Shaping an antibody Fv against a bacterial UBP-type domain

The surface this antibody covers is a short, exposed helix together with the loops and strand residues around it. It offers small nonpolar side chains, backbone groups available for hydrogen bonds, and a rim of charges. It belongs to a bacterial UBP-type domain-containing protein.

Target sequence: MPAPTATPQADRCQECGSTWNLRLCATCGHVGCCESQHGDARTHALASGHPVIYQMPAESGFIWCYAERRYVG

Starting Fv: VH: QVQLVQSGAEVKKPGSSVKVSCKASGYTFDTYYIHWVRQAPGQGLEWIGVILPKYDLDAYNQKFKGRATITADKSTSTAYMELSSLRSEDTAVYYCARSVSLYYTDRGDFDVWGQGTLVTVSS VL: QIQLTQSPSSLSASVGDRVTITCSASSSLNYIYWYQQKPGKAPKAWIYKTSNLESGVPSRFSGSGSGTDYTLTISSLQPEDFATYYCQQNYYTPPTFGGGTKVEIK

The two are predicted to dock like this:
């Protein structure tokens, strides 16, 4: 089971403001855009060391681990 | 003991490239992040980018995207940072530093640093 | 990107003084990290996740704060504490550092 889901800290990418195809950091609640846009969620994950993200909305989205390159759950 | 040992100082001309190495020992190299950070003389610290060697996952500060390339050689436990199209303002000490990756960590600090590599860009 | 403003940029204090360094972020953060750097040396990890001392860091150091305002405190300054201290955040991309606070002994 991955770490408990953190509460989303924004309704948009915190770096670029995008409102679609968002990823939630499971550790700290950072919200970032996907790699098809600016990849801010991926950059956050690598830079912060928080490797697990949820596709938003987190209740129904997939869970991905960058460090293991696999889905979780 | 955990160590990061960097290549020696370099003097470069504007327009050229530099490739700095960072050899790791004392831990499982490919499962920790390696960051690159620079410090211009008398100045603060500036993050360049990061690699997770296991899968060659790299990311960059947008300021350096297009000029910086971070790579790793798992067989030699060595990370590299190459900076192209050098200018005088790229004169700095370049550091590699590791941070914990994988599993259930929420630590994000750079816990071990290399000794630094001075790169001087002058005509 | 997120600006970290350290205050003061430099200070001089006497051995035994209480020293407080502030780090102010342009947006709310989860944690702050502190590094100590002596002249000619690489930075050393000093305080992680706002308040946790790295191994070997003397107990006279402490860290605190939340949101946008964070501090590093030295309760009784010692000669070996002469250094520049940097705060750092990695919540927003790219990670950024404060401009540093140079601590000098009078």
């Amino acid at each position: 089971m991955p770490a408990p889901t953190a509460t989303p800290q924004a309704d948009r990418c915190q770096e670029c403001g995008s409102t679609w195809n968002l990823r939630l950091c499971a550790t700290c609640g950072h919200v970032g855009c996907c790699e098809s846009q600016h990849g801010d969620a991926r950059t956050h994950a690598l830079a912060s060391g928080h490797p697990v993200i949820y596709q938003m909305p987190a209740e129904s989205g997939f869970i991905w681990c960058y460090a293991e390159r696999r889905y979780v759950g | 003991q955990v160590q990061l040992v960097q290549s020696g100082a370099e003097v470069k001309k504007p327009g050229s490239s530099v490739k700095v190495s960072c050899k790791a020992s004392g831990y499982t190299f490919d499962t920790y992040y390696i960051h690159w950070v620079r410090q211009a003389p008398g100045q603060g610290l500036e993050w360049i980018g990061v690699i997770l060697p296991k899968y060659d996952l790299d990311a960059y500060n947008q300021k350096f995207k297009g000029r910086a390339t971070i790579t790793a050689d798992k067989s030699t436990s060595t990370a590299y940072m190459e900076l192209s199209s050098l200018r005088s303002e790229d004169t700095a000490v370049y550091y590699c530093a590791r941070s914990v990756s994988l599993y259930y960590t929420d630590r994000g600090d750079f816990d071990v640093w290399g000794q630094g590599t001075l790169v001087t860009v002058s005509s | 990107q997120i600006q970290l403003t350290q205050s003061p940029s430099s200070l001089s204090a006497s051995v035994g003084d209480r020293v407080t360094i502030t780090c102010s972020a342009s947006s709310s953060l989860n944690y702050i990290y502190w590094y100590q750097q002596k002249p000619g040396k690489a930075p050393k990890a000093w305080i992680y996740k706002t308040s946790n001392l790295e191994s070997g860091v003397p107990s006279r150091f402490s860290g605190s704060g939340s949101g946008t305002d964070y501090t590093l405190t030295i309760s009784s300054l010692q000669p070996e504490d002469f250094a520049t201290y940097y705060c750092q955040q990695n919540y927003y991309t790219p990670p950024t550092f404060g401009g540093g606070t140079k601590v000098e002994i009078k």

Every structure described here, and every gain, loss or tie, is computed rather than measured. Numbering is sequential along each chain, and residues without a heavy-chain or light-chain label belong to the target. Each step alters the best design so far, called the template.

Step 1 combines heavy-chain p.His35Phe with light-chain p.Tyr91Ile. The histidine rests on Ala47 in the helix. The tyrosine, in CDR-L3, lies against Gln14, Cys28 and His30, hydrogen-bonds to Gln14 and has a backbone hydrogen bond to His44. Provided both changes are present, the predicted hold on the target stays about the same, and the template is kept. The phenylalanine finds no steady partner, while the isoleucine retains only Cys28 and His44. New hydrogen bonds from light-chain Asn30 and light-chain Tyr92 may offset these losses.

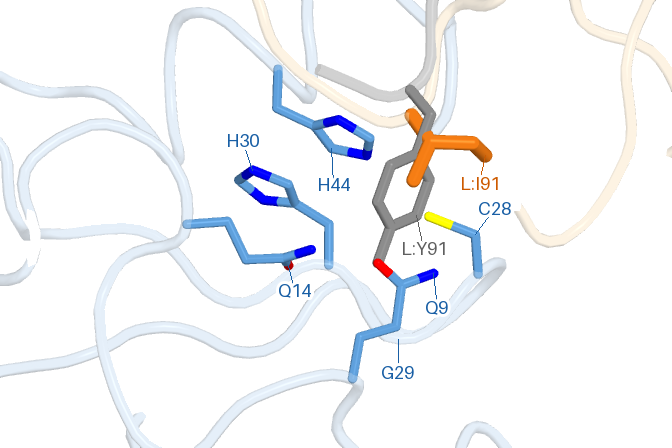
Light-chain p.Tyr91Ile, with the old side chain in gray, the new one in orange, and target residues including Gln14, Cys28 and His30 in blue. Throughout, dashed lines are the polar contacts of just the one model drawn; the text counts only contacts that most of the models share.

Step 2 pairs light-chain p.Tyr91Val, at the same site, with heavy-chain p.Thr105Pro, whose CDR-H3 threonine grazes Gly49 and His50. The computed verdict is essentially unchanged binding, so neither is adopted. The proline meets Pro51, and the valine keeps only the backbone bond to His44. CDR-L1 gains contacts with Gln9 and Cys28, perhaps compensating again.

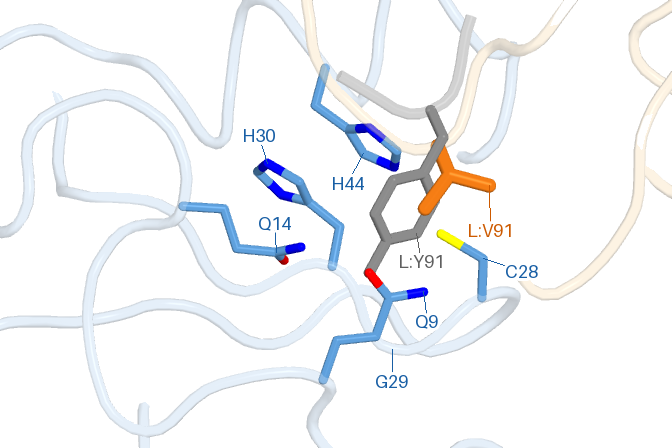
Light-chain p.Tyr91Val beside target Gln14, Cys28, His30 and His44.

Step 3 makes heavy-chain p.Tyr55Arg and p.Tyr104Lys. The first tyrosine, in CDR-H2, covers Ala67, Glu68 and Arg69; the second, in CDR-H3, only brushes Met1. Variant versus template, the predicted advantage goes to the template. The variant cannot be placed reliably on the target. Added positive charge near Arg69 may be unfavorable, but the two changes cannot be separated.

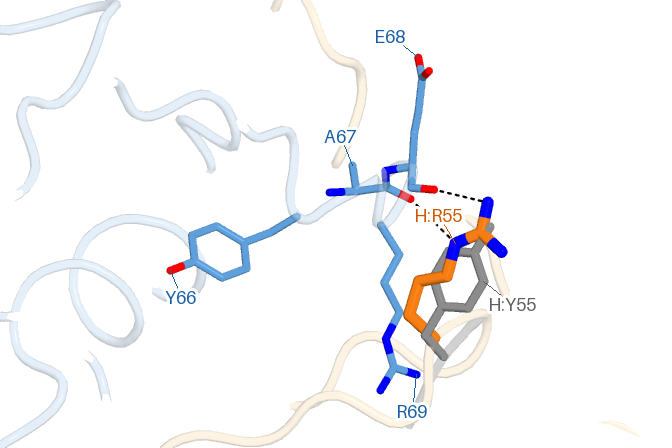
Heavy-chain p.Tyr55Arg with target Tyr66 through Arg69.

Step 4 makes heavy-chain p.Thr31Asp, at a CDR-H1 position with no lasting target contact. With this change present, the modelled grip is about the same, and the template stands. The aspartate also stays clear of the target, which probably explains the tie despite small shifts in packing elsewhere.

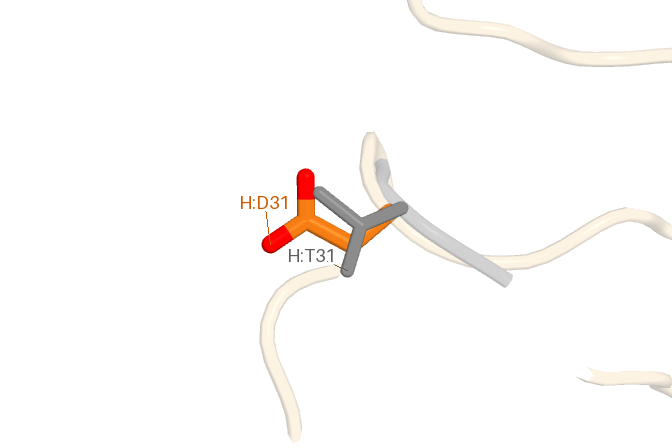
Heavy-chain p.Thr31Asp, with no target residue near enough to draw.

Step 5 makes light-chain p.Tyr91Leu alone, replacing the ring that lies on Gln14, Cys28 and His30. The verdict is improved predicted binding, and this variant becomes the template. Leucine fits against Gln9 and His30, while light-chain Asn30 bonds to the backbone of Cys28 and light-chain Tyr31 settles against that residue. Similar CDR-L1 contacts appear in the ties of steps 1 and 2, so they are not the whole explanation. Leucine branches farther from the backbone than isoleucine or valine, and may leave room for CDR-L1 while still reaching His30. The comparison is imperfect, since those variants each carry a second change.

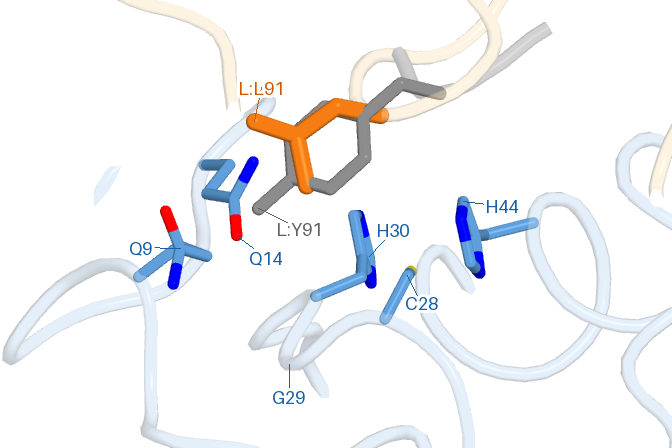
Light-chain p.Tyr91Leu among target Gln9, Gln14, Cys28 and His30.

Step 6 joins heavy-chain p.Ser101Glu to light-chain p.Thr93Gly. The CDR-H3 serine skims Pro51 and Ala67. The CDR-L3 threonine sits against Glu15 and Thr43, with a backbone hydrogen bond to Glu15. In predicted binding, the template has a large advantage and is retained. No dependable bound arrangement emerges for the variant; lost packing, the new charge, or both could be responsible.

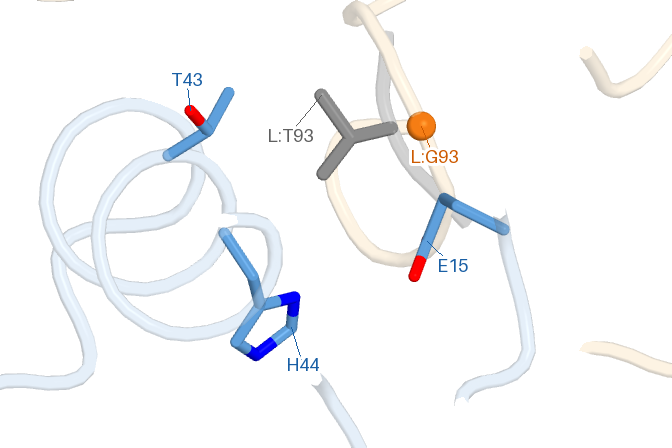
Light-chain p.Thr93Gly with target Glu15, Thr43 and His44.

Step 7 makes heavy-chain p.Leu57Glu and p.Ser99Ile. The CDR-H2 leucine touches Leu46 and Arg69, whereas the CDR-H3 serine scarcely reaches Gly49. Provided both changes are present, the hold is expected to tighten, and both enter the template. The glutamate forms salt bridges with Arg42 and Arg69 while still leaning on Leu46. The isoleucine only grazes Ala47 through Gly49. An acid between two arginines is the likelier source of the gain, although neither change is tested alone.

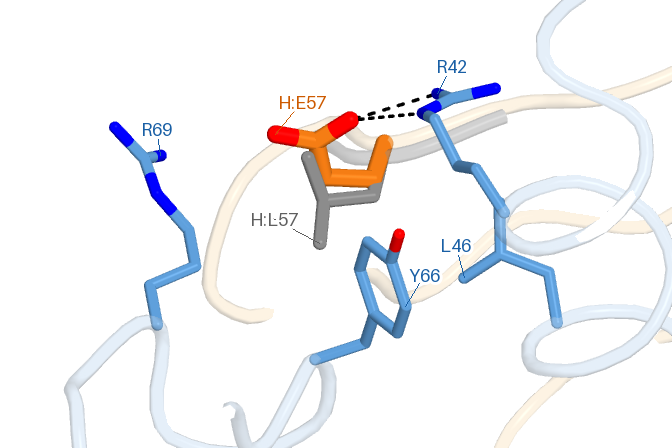
Heavy-chain p.Leu57Glu with target Arg42, Leu46 and Arg69.

Step 8 makes light-chain p.Thr93Gly by itself, removing the side chain that meets Glu15 and Thr43. The computed verdict is greatly reduced binding, and the threonine stays. Glycine preserves the backbone bond to Glu15 but none of the packing. Light-chain Asn90 also loses its bond to His44, and light-chain Leu91 leaves Gln9 and His30. The threonine therefore seems to brace the loop, which flexible glycine would do poorly.

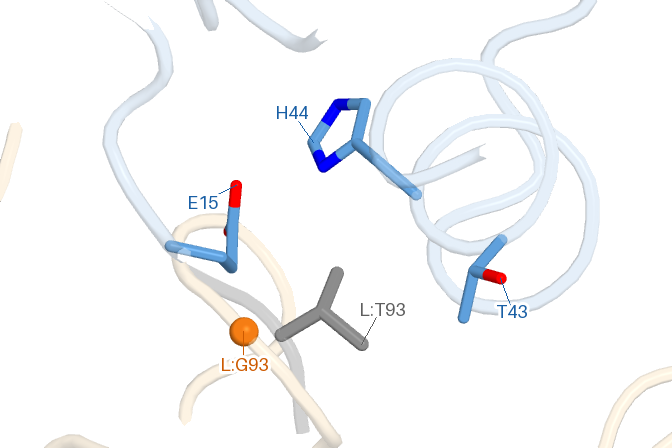
Light-chain p.Thr93Gly next to target Glu15, Thr43 and His44.

Step 9 makes heavy-chain p.Ile99Tyr and p.Val100Asn in CDR-H3. The isoleucine lightly touches Ala47 through Gly49, and the valine brushes Gly49. Set against the template, the pair is at a predicted disadvantage and is dropped. The tyrosine contacts Ser48 and Gly49 and bonds to the Ser48 backbone, but the asparagine has no stable contact and heavy-chain Tyr33 loses Gly49. The bulky ring may be making its contacts at a neighbor's expense.

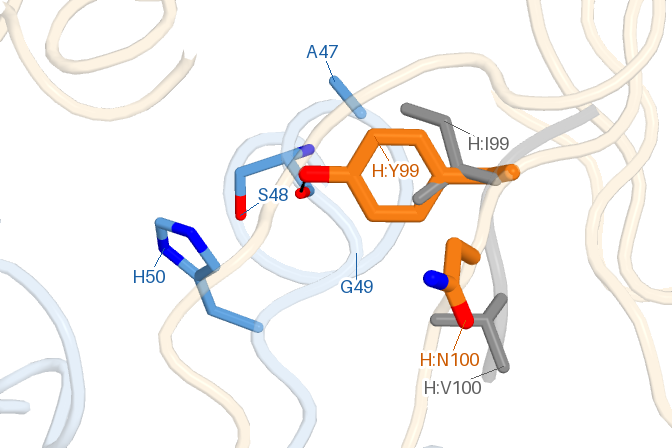
Heavy-chain p.Ile99Tyr and p.Val100Asn beside target Ala47 through His50.

Step 10 makes heavy-chain p.Tyr55Asn and p.Tyr104Thr. The first tyrosine now lies on Glu68 and Arg69 and bonds to the Glu68 backbone; the second has no steady contact. With both changes present, the modelled hold tightens, and both are carried forward. The asparagine hydrogen-bonds to the backbones of Tyr66 and Ala67, and has packing and a backbone bond with Arg69. Heavy-chain Lys54 gains a salt bridge to Glu68, and light-chain Leu91 a backbone bond to His44. A short amide plausibly suits this exposed backbone better than a ring, though the new threonine, which stays off the target, could contribute indirectly.

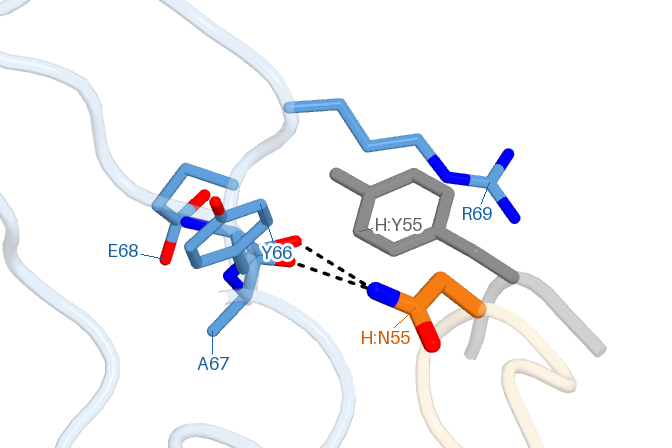
Heavy-chain p.Tyr55Asn with target Tyr66 through Arg69.

Step 11 combines heavy-chain p.Ser101Pro, at a position now out of contact, with light-chain p.Thr93Ser, at the threonine touching Glu15 and Thr43. The verdict is reduced predicted binding, so the template remains. The new serine keeps Glu15 but loses Thr43. The proline has no steady partner, although heavy-chain Tyr103 gains Pro51 and Val52. Threonine's methyl group may matter, in keeping with step 8, but proline could also strain CDR-H3.

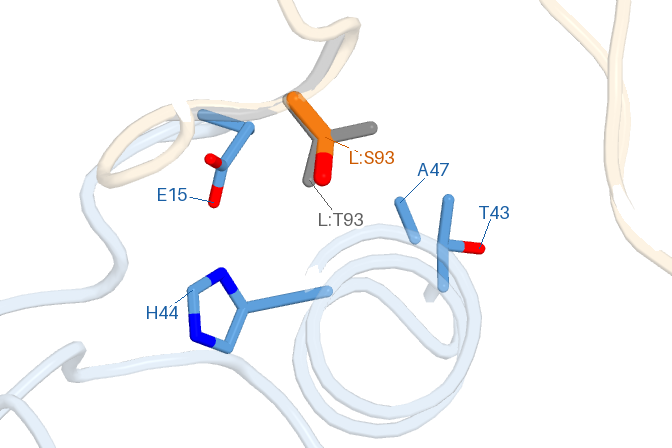
Light-chain p.Thr93Ser with target Glu15, Thr43, His44 and Ala47.

Step 12 makes heavy-chain p.Asp58Thr and p.Leu102Ser. The CDR-H2 aspartate bonds through its backbone to Arg42, and the CDR-H3 leucine rests on Ala67. The computed comparison favors the template, which is kept. The backbone bond survives with threonine, whereas serine gives up Ala67. That lost nonpolar contact is a likely cause, though removing a negative charge near Arg42 may also count.

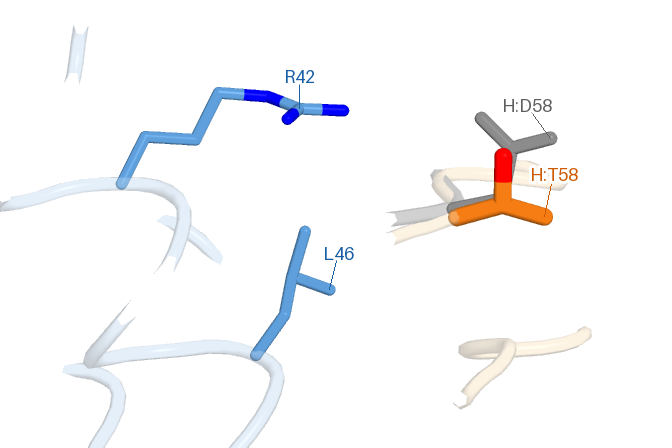
Heavy-chain p.Asp58Thr near target Arg42 and Leu46.

Step 13 restores two starting residues through heavy-chain p.Asn55Tyr and light-chain p.Leu91Tyr. The asparagine engages Tyr66, Ala67 and Arg69, and the leucine Gln9, His30 and His44. Provided both tyrosines are present, the hold is predicted to loosen greatly, and neither is adopted. The heavy-chain ring returns to Glu68 and Arg69, and the light-chain ring adds Gln14 and Cys28. However, the asparagine's bonds disappear, heavy-chain Lys54 loses Glu68, heavy-chain Ala59 loses Leu46, and light-chain Asn90 loses His44. The large rings apparently make contacts of their own while spoiling the surrounding fit.

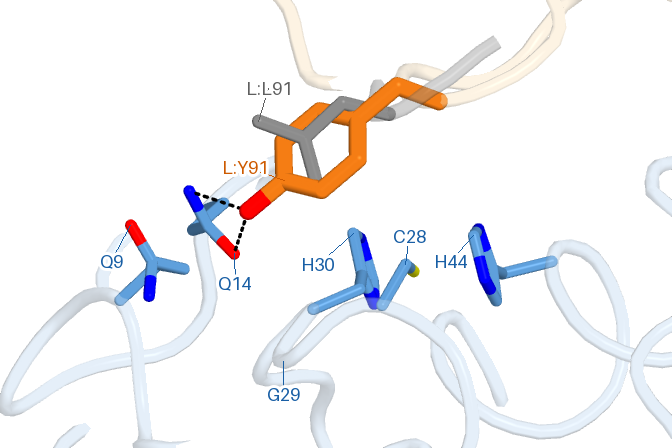
Light-chain p.Leu91Tyr among target Gln9, Gln14, Cys28 and His30.

Step 14 pairs heavy-chain p.Val50Phe with light-chain p.Asn30Lys. The CDR-H2 valine touches Leu46, and the CDR-L1 asparagine bonds to the Cys28 backbone. The modelled verdict is much weaker binding, and the pair is discarded. With no trustworthy placement of the variant, contacts cannot explain the result. Phenylalanine may crowd the helix, and lysine may be too long to reproduce the hydrogen bond.

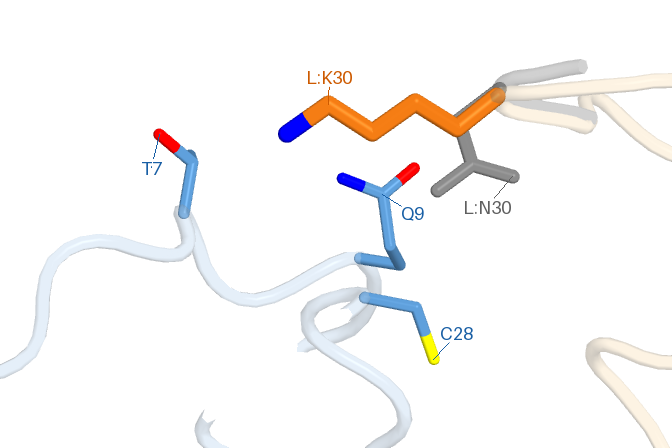
Light-chain p.Asn30Lys, overlaid on the template's pose, with target Thr7, Gln9 and Cys28.

Step 15 makes heavy-chain p.Lys54Gly, at the CDR-H2 residue paired with Glu68. Variant versus template, the predicted advantage lies with the template, and the lysine stays. Glycine has no lasting contact, and light-chain Leu91 loses its bond to His44, while heavy-chain Tyr103 picks up Pro51. The salt bridge probably contributes, although added loop flexibility may be part of the cost.

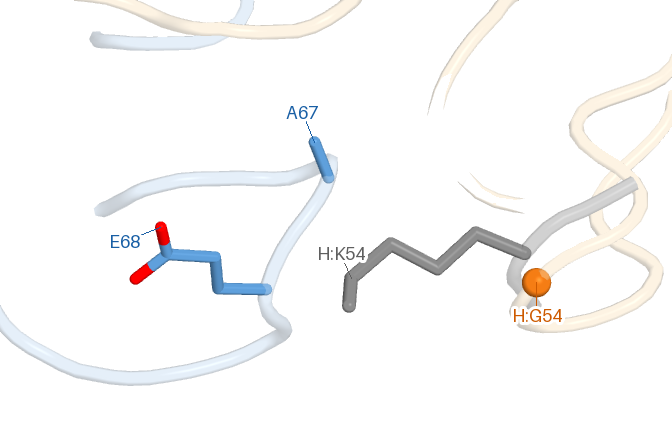
Heavy-chain p.Lys54Gly with target Ala67 and Glu68.

The best design is the template from step 10, carrying light-chain p.Tyr91Leu and heavy-chain p.Tyr55Asn, p.Leu57Glu, p.Ser99Ile and p.Tyr104Thr. It is predicted to bind far better than the starting Fv, with moderate confidence in the modelled interface.

Final Fv: VH: QVQLVQSGAEVKKPGSSVKVSCKASGYTFDTYYIHWVRQAPGQGLEWIGVILPKNDEDAYNQKFKGRATITADKSTSTAYMELSSLRSEDTAVYYCARIVSLYTTDRGDFDVWGQGTLVTVSS VL: QIQLTQSPSSLSASVGDRVTITCSASSSLNYIYWYQQKPGKAPKAWIYKTSNLESGVPSRFSGSGSGTDYTLTISSLQPEDFATYYCQQNLYTPPTFGGGTKVEIK

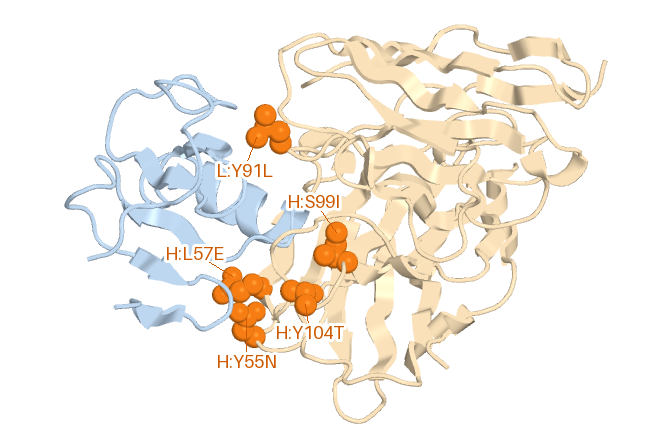
The whole final complex, with the target pale blue, the binder pale orange, and side chains that differ from the start as orange spheres.

Against this target, the predictions favor a binder that cradles the helix and secures both flanks. Heavy-chain Tyr33, Val50 and Ala59 surround the target's Leu46, while heavy-chain His35 and Trp47 and light-chain Pro95 meet its Ala47, though most of these positions go untested. On one flank, the favored heavy chain matches charges and backbone groups: an acid at 57 between Arg42 and Arg69, lysine at 54 opposite Glu68, a short amide at 55, and a nonpolar side chain at 102 on Ala67. On the other, the favored light chain has leucine at 91 against Gln9 and His30, threonine at 93 against Glu15 and Thr43, and asparagine at 30 bonding to Cys28.

The predictions argue most directly against glycine at light-chain 93 or heavy-chain 54. Paired changes also suggest avoiding aromatic bulk at heavy-chain 50, 55 and 99, and arginine at heavy-chain 55. At light-chain 91, leucine is favored over tyrosine even though the ring touches more of the target, so a side chain is best judged by the fit of the whole interface around it.